# An antibody Fv against Sigma-70 region 2

The starting design is an antibody Fv that sits against a mostly helical surface of its target, Sigma-70 region 2 from Sinomicrobium. Every structure and binding outcome here is computed, not measured in an experiment.

Target sequence: MYNPMQRHILNRKLYQLFKAEQLEGFHDALKLLAQKIDWYVTAHSTDEEETTRIIQEIFIRLWMNRQHLEYDTFENTIHAVTYKVTLQFFENPEDALR

Starting design: VH: EVQLVQSGGDLVQPGGSLRLSCAVSGFTVSGSHMTWVRQAPGRGLEWVSLIGNGGYKAYADSVKGRFTISRDNSKNTLYLQMNSLRVEDTAVYYCARMDLDDDDDELNDYWGQGTLVTVSS VL: DIQMTQSPSALSASVGDRVTITCQASQDIIFILNWYQQKPGKAPKLLIYDSSKLATGVPSRFSGGGSGTDFTFTISSLQPEDIATYYCHQYWFSPWTFGQGTKVELK

Predicted structure:
């Protein structure tokens, strides 16, 4: 689990990567997001292919709407999208892949 | 103008105690991530301790249980309480602000000038 | 603990030379690595943060790069005032750790 300083660093750096216009940050942003939400997604599935697909879908939704992200709500937005996508995947797994 | 003015360095015997101070002007200690870094004579840099802006504290394994980082927000001052001192704690001690936010691509750090702690019989 | 290994430990170069220093982390630290310059008798000074970004007021001849475990620091054209010891520093995993340093000297 992340200590408070790691959590702060992760949230700040991830937000900065999402708000940057450079595509070079795409892979780092996915990597940091995965590190932040892996604990929740893997609590619902032990299949690595399945968890990878869920994390990727969460990332895509956040990335496509990154212009609307604001730092003071950023972490809550990540948690809300993580929760919503994870539930949708297990209720309708094939629909969550879209 | 930003200044970190260090004091409290001394010659002490093994087993002794010492309190280092880092008085800050130009920014608020309570709103900052503050660190102690030490350097033994002729050696490299070693991170010692951190206090985060939210009050989280961390220590290097070599000083855990012996050193305590703290701050006094009313005096805008960072402290390092060093107990049970050992010869290997002999070093120049620096206080520093670690800036983690690069708002408008402006990021810099600030360091004190160091204070020497010598632990010798 | 994360070990940070710099190469080389020391180097000699002439004014105008390109100087490259490497830093290897024992574990993946993403890009959460800084480079510091230290001149004798002085406190360290931040040059590069988060692998590749220049700190405020740092000359553009300094650059950095890398991600994961392998990082580089480059001085494109060495100047006399760049004679110093250079340190990499990871701040992702506690305890935070420095490389052992690279001393840069005039030839």
């Amino acid at each position: 689990m992340y200590n408070p300083m790691q959590r702060h660093i992760l949230n700040r750096k991830l937000y900065q990567l999402f708000k940057a216009e450079q595509l070079e940050g795409f892979h780092d942003a996915l990597k940091l997001l995965a590190q932040k939400i892996d604990w929740y997604v893997t609590a619902h599935s032990t299949d690595e292919e399945e968890t990878t697909r869920i994390i990727q879908e969460i990332f895509i939704r956040l990335w496509m709407n990154r212009q609307h992200l604001e730092y003071d709500t950023f972490e809550n937005t990540i948690h809300a999208v993580t929760y919503k996508v994870t539930l949708q995947f297990f209720e309708n797994p094939e629909d969550a892949l879209r | 103008e930003v200044q970190l003015v260090q004091s409290g360095g001394d010659l002490v015997q093994p087993g002794g105690s010492l309190r280092l101070s880092c008085a800050v002007s130009g920014f608020t200690v309570s709103g900052s991530h503050m660190t102690w870094v030490r350097q033994a004579p002729g050696r490299g840099l070693e991170w010692v301790s951190l206090i985060g802006n939210g009050g989280y504290k961390a220590y290097a394994d070599s000083v855990k249980g012996r050193f305590t980082i703290s701050r006094d927000n009313s005096k805008n001052t960072l402290y390092l309480q060093m107990n049970s001192l050992r010869v290997e704690d002999t070093a120049v001690y620096y206080c520093a602000r670690m800036d983690l936010d690069d708002d408008d691509d402006e990021l810099n750090d600030y360091w004190g000038q160091g204070t020497l702690v010598t632990v010798s019989s | 603990d994360i070990q940070m290994t710099q190469s080389p430990s020391a180097l000699s170069a002439s004014v105008g030379d390109r100087v490259t220093i490497t830093c290897q982390a024992s574990q993946d630290i993403i890009f959460i690595l800084n480079w510091y310059q230290q001149k004798p008798g002085k406190a360290p000074k931040l040059l590069i943060y988060d692998s590749s970004k220049l700190a405020t007021g740092v000359p553009s001849r300094f650059s950095g790069g890398g991600s994961g475990t392998d990082f580089t620091f480059t001085i494109s054209s060495l100047q006399p005032e760049d004679i110093a010891t250079y340190y990499c520093h990871q701040y992702w995993f506690s305890p935070w750790t420095f490389g052992q340093g690279t001393k840069v000297e005039l030839k």

Numbering runs sequentially along each chain, not by an antibody scheme. Binder residues are marked VH or VL, and all others belong to the target.

The VH loops cover target residues from N3 to Q16, surrounding M5 and offering acidic side chains to R12. The VL loops meet I9 and K13 and reach across to D28, K31 and L32. Each mutant is made from, and compared with, the best design so far, called the incumbent.

## Around target N3, M5 and I9

VH L100 and VL I32 both rest against I9, and the leucine's backbone hydrogen-bonds to K13. Suppose someone swaps in VH L100->I and VL I32->T. Would that be an upgrade for binding?

No, it is a large predicted downgrade. The mutant cannot be placed reliably on the target. Polar threonine may cover I9 poorly, or isoleucine's branching near the backbone may disturb CDR-H3.

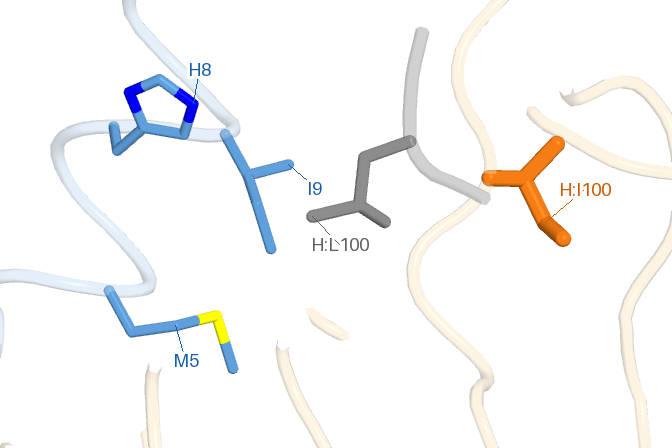
VH L100->I beside target M5, H8 and I9, with the old side chain gray, the new one orange and target residues blue. These views use one predicted model apiece and draw its polar contacts as dashes; some don't hold up in repeat predictions, and the text doesn't count them.

VH H33 touches M5 and H8, VH L50 touches M5, and VL F31 lies against K13, L17, D28 and L32. How does a mutant with VH H33->L, VH L50->V and VL F31->Y bind compared with the incumbent?

It is predicted to bind more weakly. Its position is uncertain, so there are no dependable contacts to explain the loss.

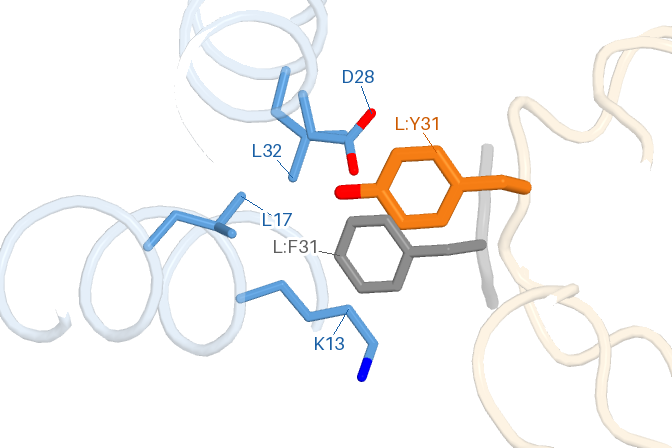
VL F31->Y with target K13, L17, D28 and L32.

VH M98 has no lasting target contact, and VL S94 only grazes N3. Is a mutant with VH M98->I and VL S94->E worse at binding than the incumbent?

No, it is predicted to be better, and both edits carry forward. VL E94 hydrogen-bonds to N3, plausibly because glutamate reaches farther than serine. VH I98 still makes no steady contact, though it could help shape its loop. Elsewhere, VL I30 gains K31, VH L50 leaves M5, and VH Y56 loses its hydrogen bond to N3.

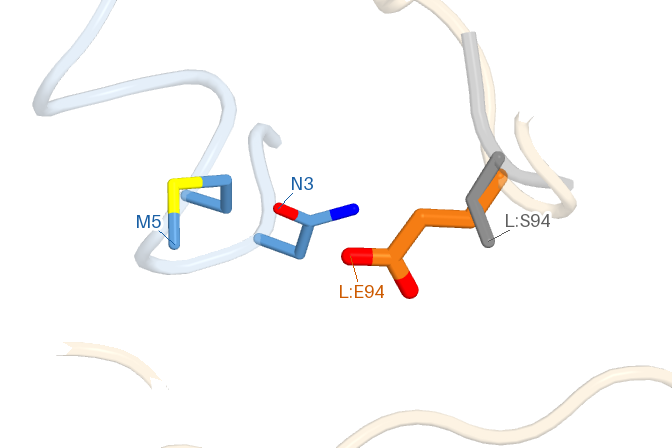
VL S94->E near target N3 and M5.

## Target R12 and the N3 to M5 edge

VH D103 forms a salt bridge with R12, while VL I32 leans on I9. Does pairing VH D103->S with VL I32->V improve or worsen binding?

It worsens predicted binding. The serine finds no steady partner, and the shorter valine hardly reaches I9. Losing the charge pair, the nonpolar cover or both is the likely cost.

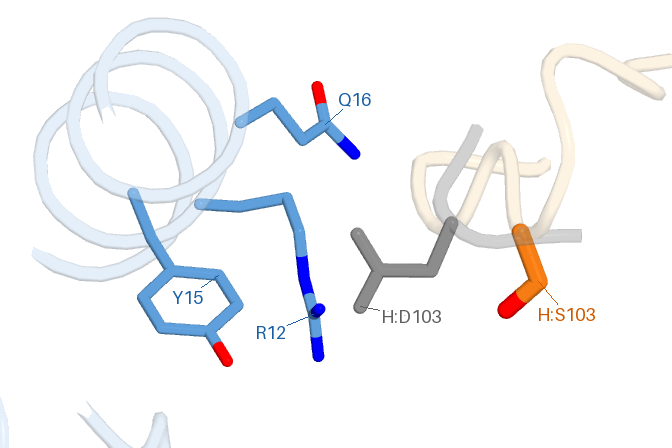
VH D103->S with target R12, Y15 and Q16.

VH Y56 covers N3, P4 and M5, VH D101 pairs with the charge of R12, and VL I30 touches K31, L32 and Q35. Are VH Y56->W, VH D101->L and VL I30->L together likely to harm binding?

Yes, they are predicted to be harmful. VH W56 keeps only M5, and VL L30 only Q35. VH L101 trades the salt bridge for M5, H8 and I9, while VH L50 regains M5 and VH D103 settles against R12. These gains apparently fail to offset the thinner contact at the edges.

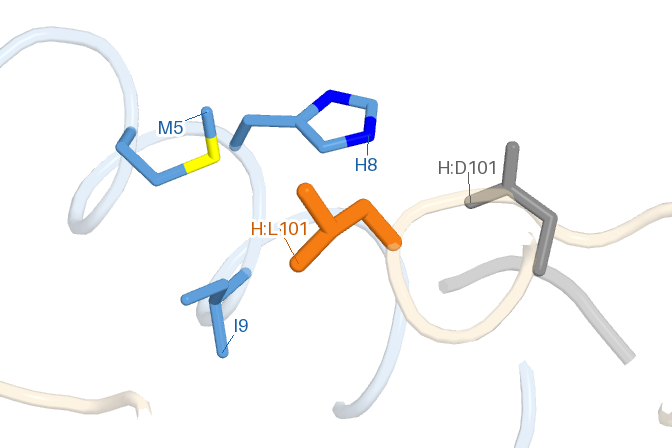
VH D101->L beside target M5, H8 and I9, with the old binder laid onto the new pose.

VH Y56 again lies over N3, P4 and M5, and VL F93 just brushes Q6. Would swapping in VH Y56->H and VL F93->H be an upgrade?

No, the prediction is more of a wash, and the incumbent stays. VH H56 holds N3 and P4 but not M5, and VL H93 remains marginal at Q6. A smaller ring may suffice at VH 56 if it still covers N3 and P4.

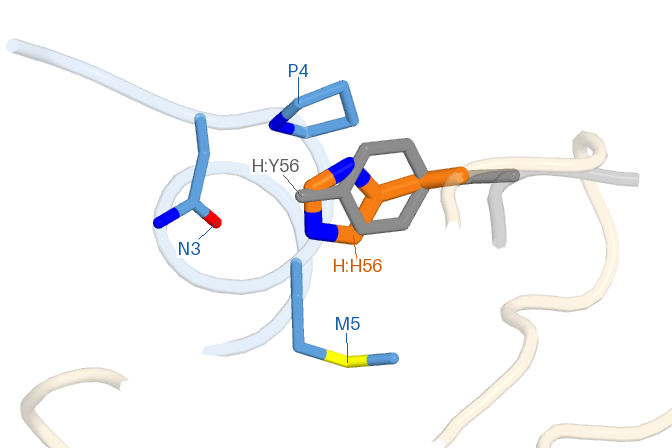
VH Y56->H with target N3, P4 and M5.

## The VL loops at target Q6 to K13

VL Y91 touches I9 and hydrogen-bonds to K13. VL W92 spreads over Y2, Q6, I9 and L10, with its backbone bonded to Q6. How does a mutant with VL Y91->W and VL W92->E compare with the incumbent?

It is expected to bind far more weakly, and no trustworthy arrangement emerges. One edit removes the tyrosine hydroxyl and adds bulk, while the other puts a charge where a broad ring covered nonpolar side chains. Either could be responsible.

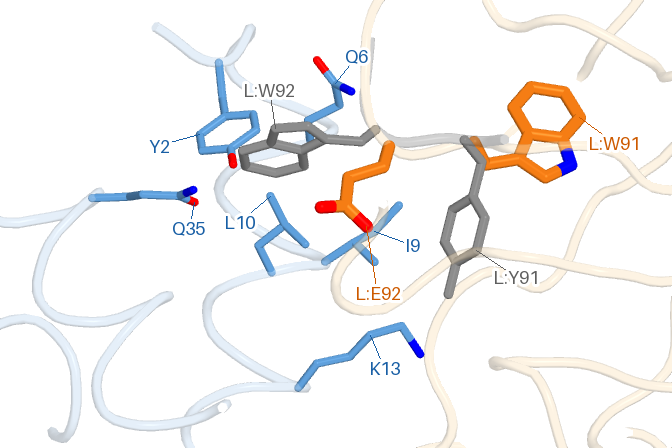
VL W92->E and VL Y91->W among target Y2, Q6, I9, L10, K13 and Q35.

VL D50 lies against K13 in a salt bridge, and VL W92 spans Y2, Q6, I9 and L10. Is a mutant with VL D50->T and VL W92->L worse at binding?

Yes, it is predicted to be much worse, and its placement is unresolved. Threonine cannot balance the lysine's charge, and leucine offers less surface than tryptophan, so both edits are plausible causes.

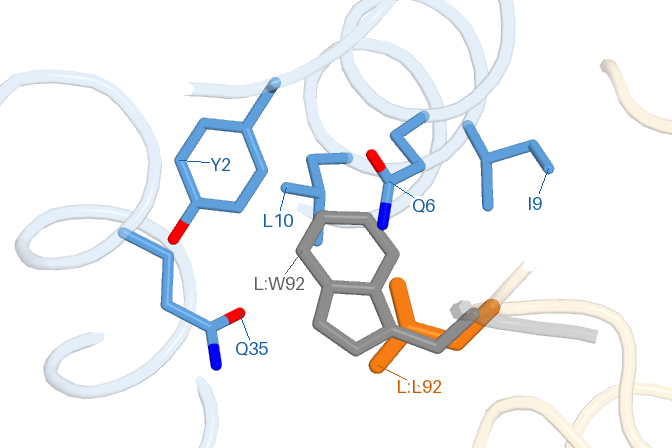
VL W92->L with target Y2, Q6, I9, L10 and Q35.

## The VH loops along target M5 to Q16

VH G54 has no regular target partner, and VH D102 hydrogen-bonds to Q16. Do VH G54->D and VH D102->P improve or worsen binding?

They improve it in the prediction, making this the new incumbent. VH D54 hydrogen-bonds to H8 in place of VH H33, VH P102 meets Y15 and Y71, and VH L50 returns to M5. R12 loses its salt bridge with VH D101 but gains backbone hydrogen bonds with that residue and VH D104. The new partner for H8, a reshaped CDR-H3 or both may account for the gain.

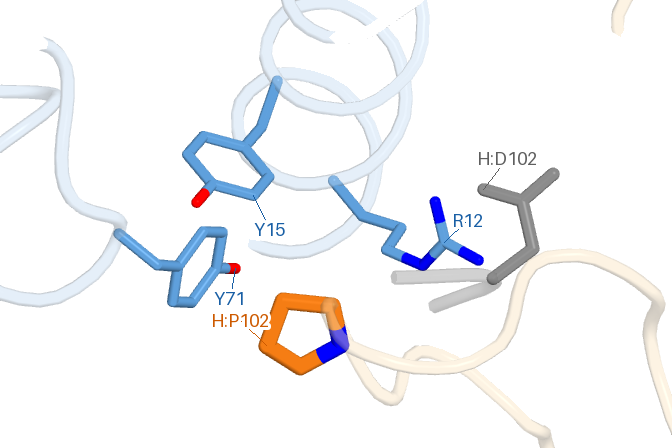
VH D102->P near target R12, Y15 and Y71, with the old binder overlaid on the new pose.

VH G52 scarcely reaches M5, VH D101 has a backbone hydrogen bond to R12, and VH P102 touches Y15 and Y71. Is combining VH G52->T, VH D101->G and VH P102->L likely to be harmful?

No, it is predicted to be beneficial, and all three edits are kept. VH T52 nestles against M5 and H8, the VH G101 backbone bonds to Q16, and VH L102 lies along R12. VH L100 adds contact with M5 and backbone bonds to K13 and Q16, although VH D104 loses its bond to R12 and VL I30 leaves Q35. Threonine may fill a gap while flexible glycine lets the loop fit the helix.

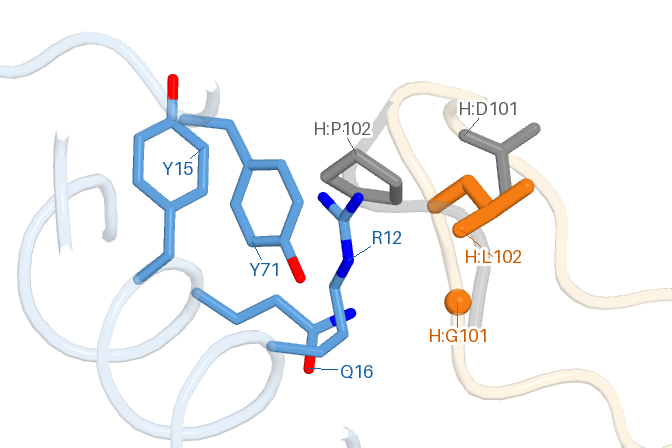
VH P102->L and VH D101->G with target R12, Y15, Q16 and Y71.

VH L50 sits against M5, which VH I98 only skims. Suppose someone introduces VH L50->W and the reversion VH I98->M. Would that be an upgrade?

No, it is a steep computed downgrade. VH W50 still touches M5 and VH M98 has no stable contact, but H8 loses its contacts with VH H33, VH T52 and VH D54. The bulky ring may wedge these neighbors away, though the reversion could also contribute.

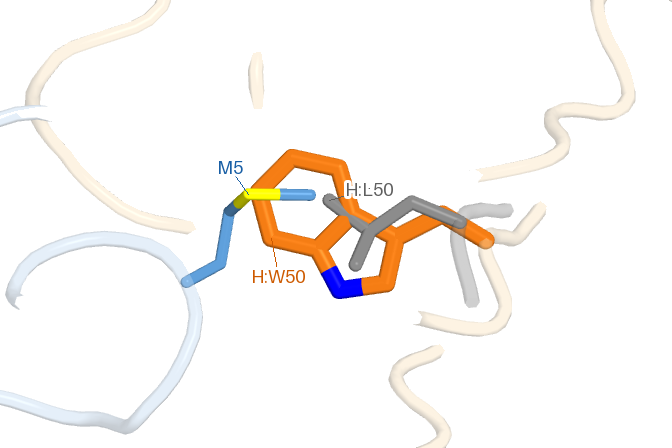
VH L50->W beside target M5.

## Across both target helices

VH H33 touches M5 and H8, while VL I30 contacts target D28, K31 and L32. How does a mutant with VH H33->Q and VL I30->N bind compared with the incumbent?

Its modelled binding is far weaker. VH Q33 retains only M5, and VL N30 keeps L32 and hydrogen-bonds to Q35. VL F31 and VL Y91 move against K13, but VH L100 loses R12 and its bond to Q16, and VL W92 loses Q35. The amides seem to be poor substitutes for the packing of a ring and a branched hydrocarbon.

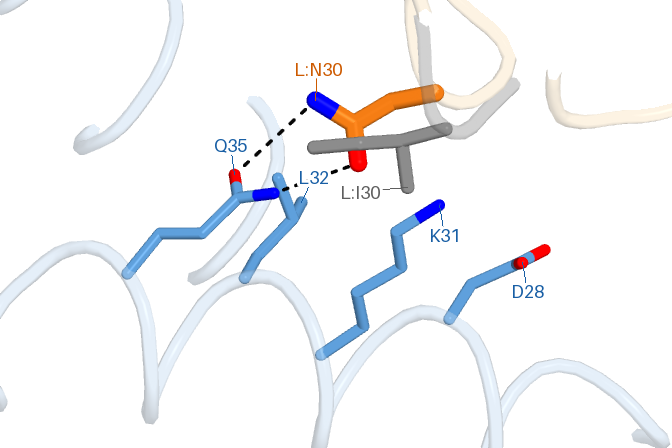
VL I30->N with target D28, K31, L32 and Q35.

VH T52 contacts M5 and H8, the VH G101 backbone bonds to Q16, and VH D103 forms a salt bridge with R12. Is a mutant with VH T52->M, VH G101->H and VH D103->E worse at binding?

Yes, it is predicted to be worse. VH M52 adds P4, VH H101 preserves the Q16 bond, and VH L102 gains I9 and K13. However, VH E103 leaves R12 to hydrogen-bond with H8. H8 also bonds to VH H33 instead of VH D54, and VH L100 comes off M5 and H8. The longer side chains may displace better interactions than they create.

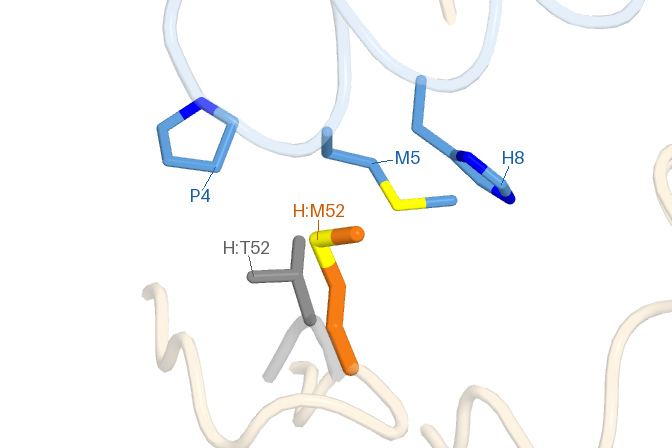
VH T52->M near target P4, M5 and H8.

VH G101 has its backbone bond to Q16, and VL F31 rests on target D28 and L32. Do VH G101->L and VL F31->K improve or worsen binding?

They greatly worsen predicted binding. VL K31 forms a salt bridge with target D28 but gives up L32, and VH L101 merely grazes R12. VH L100 loses H8 and its backbone bonds to K13 and Q16. The new charge pair probably cannot repay the lost ring and loosened loop.

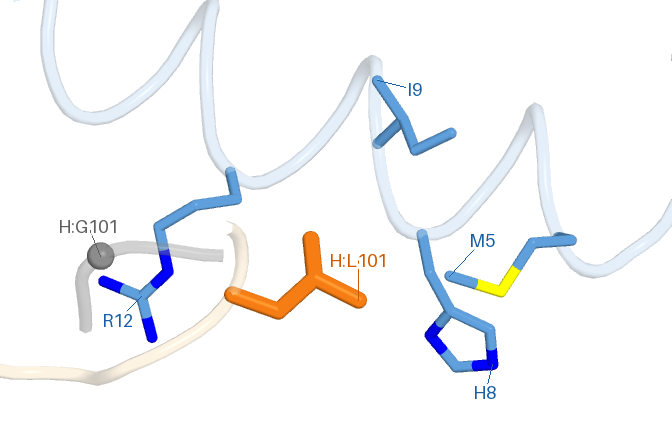
VH G101->L with target M5, H8, I9 and R12, the old binder superimposed on the new pose.

VH L50 touches M5, VH G101 bonds to Q16, and VL W92 covers Q6, I9, L10 and Q35, with a backbone bond to Q6. Are VH L50->F, VH G101->E and VL W92->S likely to be harmful?

Yes, they are expected to be very harmful. No reliable complex emerges, so the cause is uncertain. Losing the tryptophan's surface would fit the other VL W92 mutants, though none changes that residue alone.

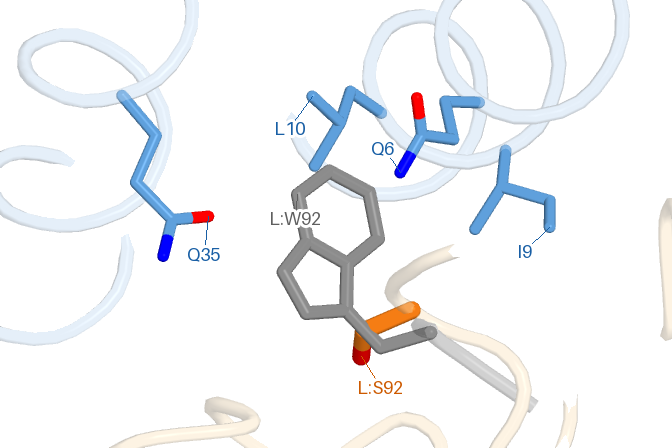
VL W92->S beside target Q6, I9, L10 and Q35.

## The whole interface

The best design overall carries VH G52->T, VH G54->D, VH M98->I, VH D101->G, VH D102->L (by way of proline) and VL S94->E. It is predicted to bind far better than the start, with a confidently modelled interface.

Final design: VH: EVQLVQSGGDLVQPGGSLRLSCAVSGFTVSGSHMTWVRQAPGRGLEWVSLITNDGYKAYADSVKGRFTISRDNSKNTLYLQMNSLRVEDTAVYYCARIDLGLDDDELNDYWGQGTLVTVSS VL: DIQMTQSPSALSASVGDRVTITCQASQDIIFILNWYQQKPGKAPKLLIYDSSKLATGVPSRFSGGGSGTDFTFTISSLQPEDIATYYCHQYWFEPWTFGQGTKVELK

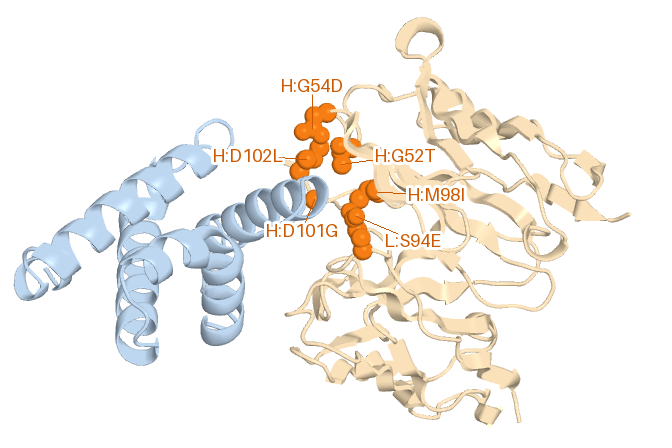
The whole final complex, with the target pale blue, the binder pale orange and side chains that differ from the start as orange spheres.

The predictions favor close, largely nonpolar cover over M5, I9 and L10. That means aliphatic side chains at VH L50, VH L100 and VL I32, rings at VH H33, VL Y91, VL W92 and VL W96, and a compact residue at VH T52. At the edges, they favor hydrophobic VL I30 and VL F31 against L32, and tyrosine or histidine at VH 56 over N3 and P4.

The favored polar partners are VH D103 for R12, VL D50 for K13, VL D28 for K31, VH D54 for H8 and VL E94 for N3. In CDR-H3, glycine at VH 101 and leucine at VH 102 accompany backbone bonding to K13 and Q16.

Because the edits come in groups, each single-position preference is an inference. With that caution, the predictions argue against bulky rings at VH 50, replacing VL W92, putting polar side chains at VL 30 to 32, and disturbing the salt bridges of VH D103 and VL D50.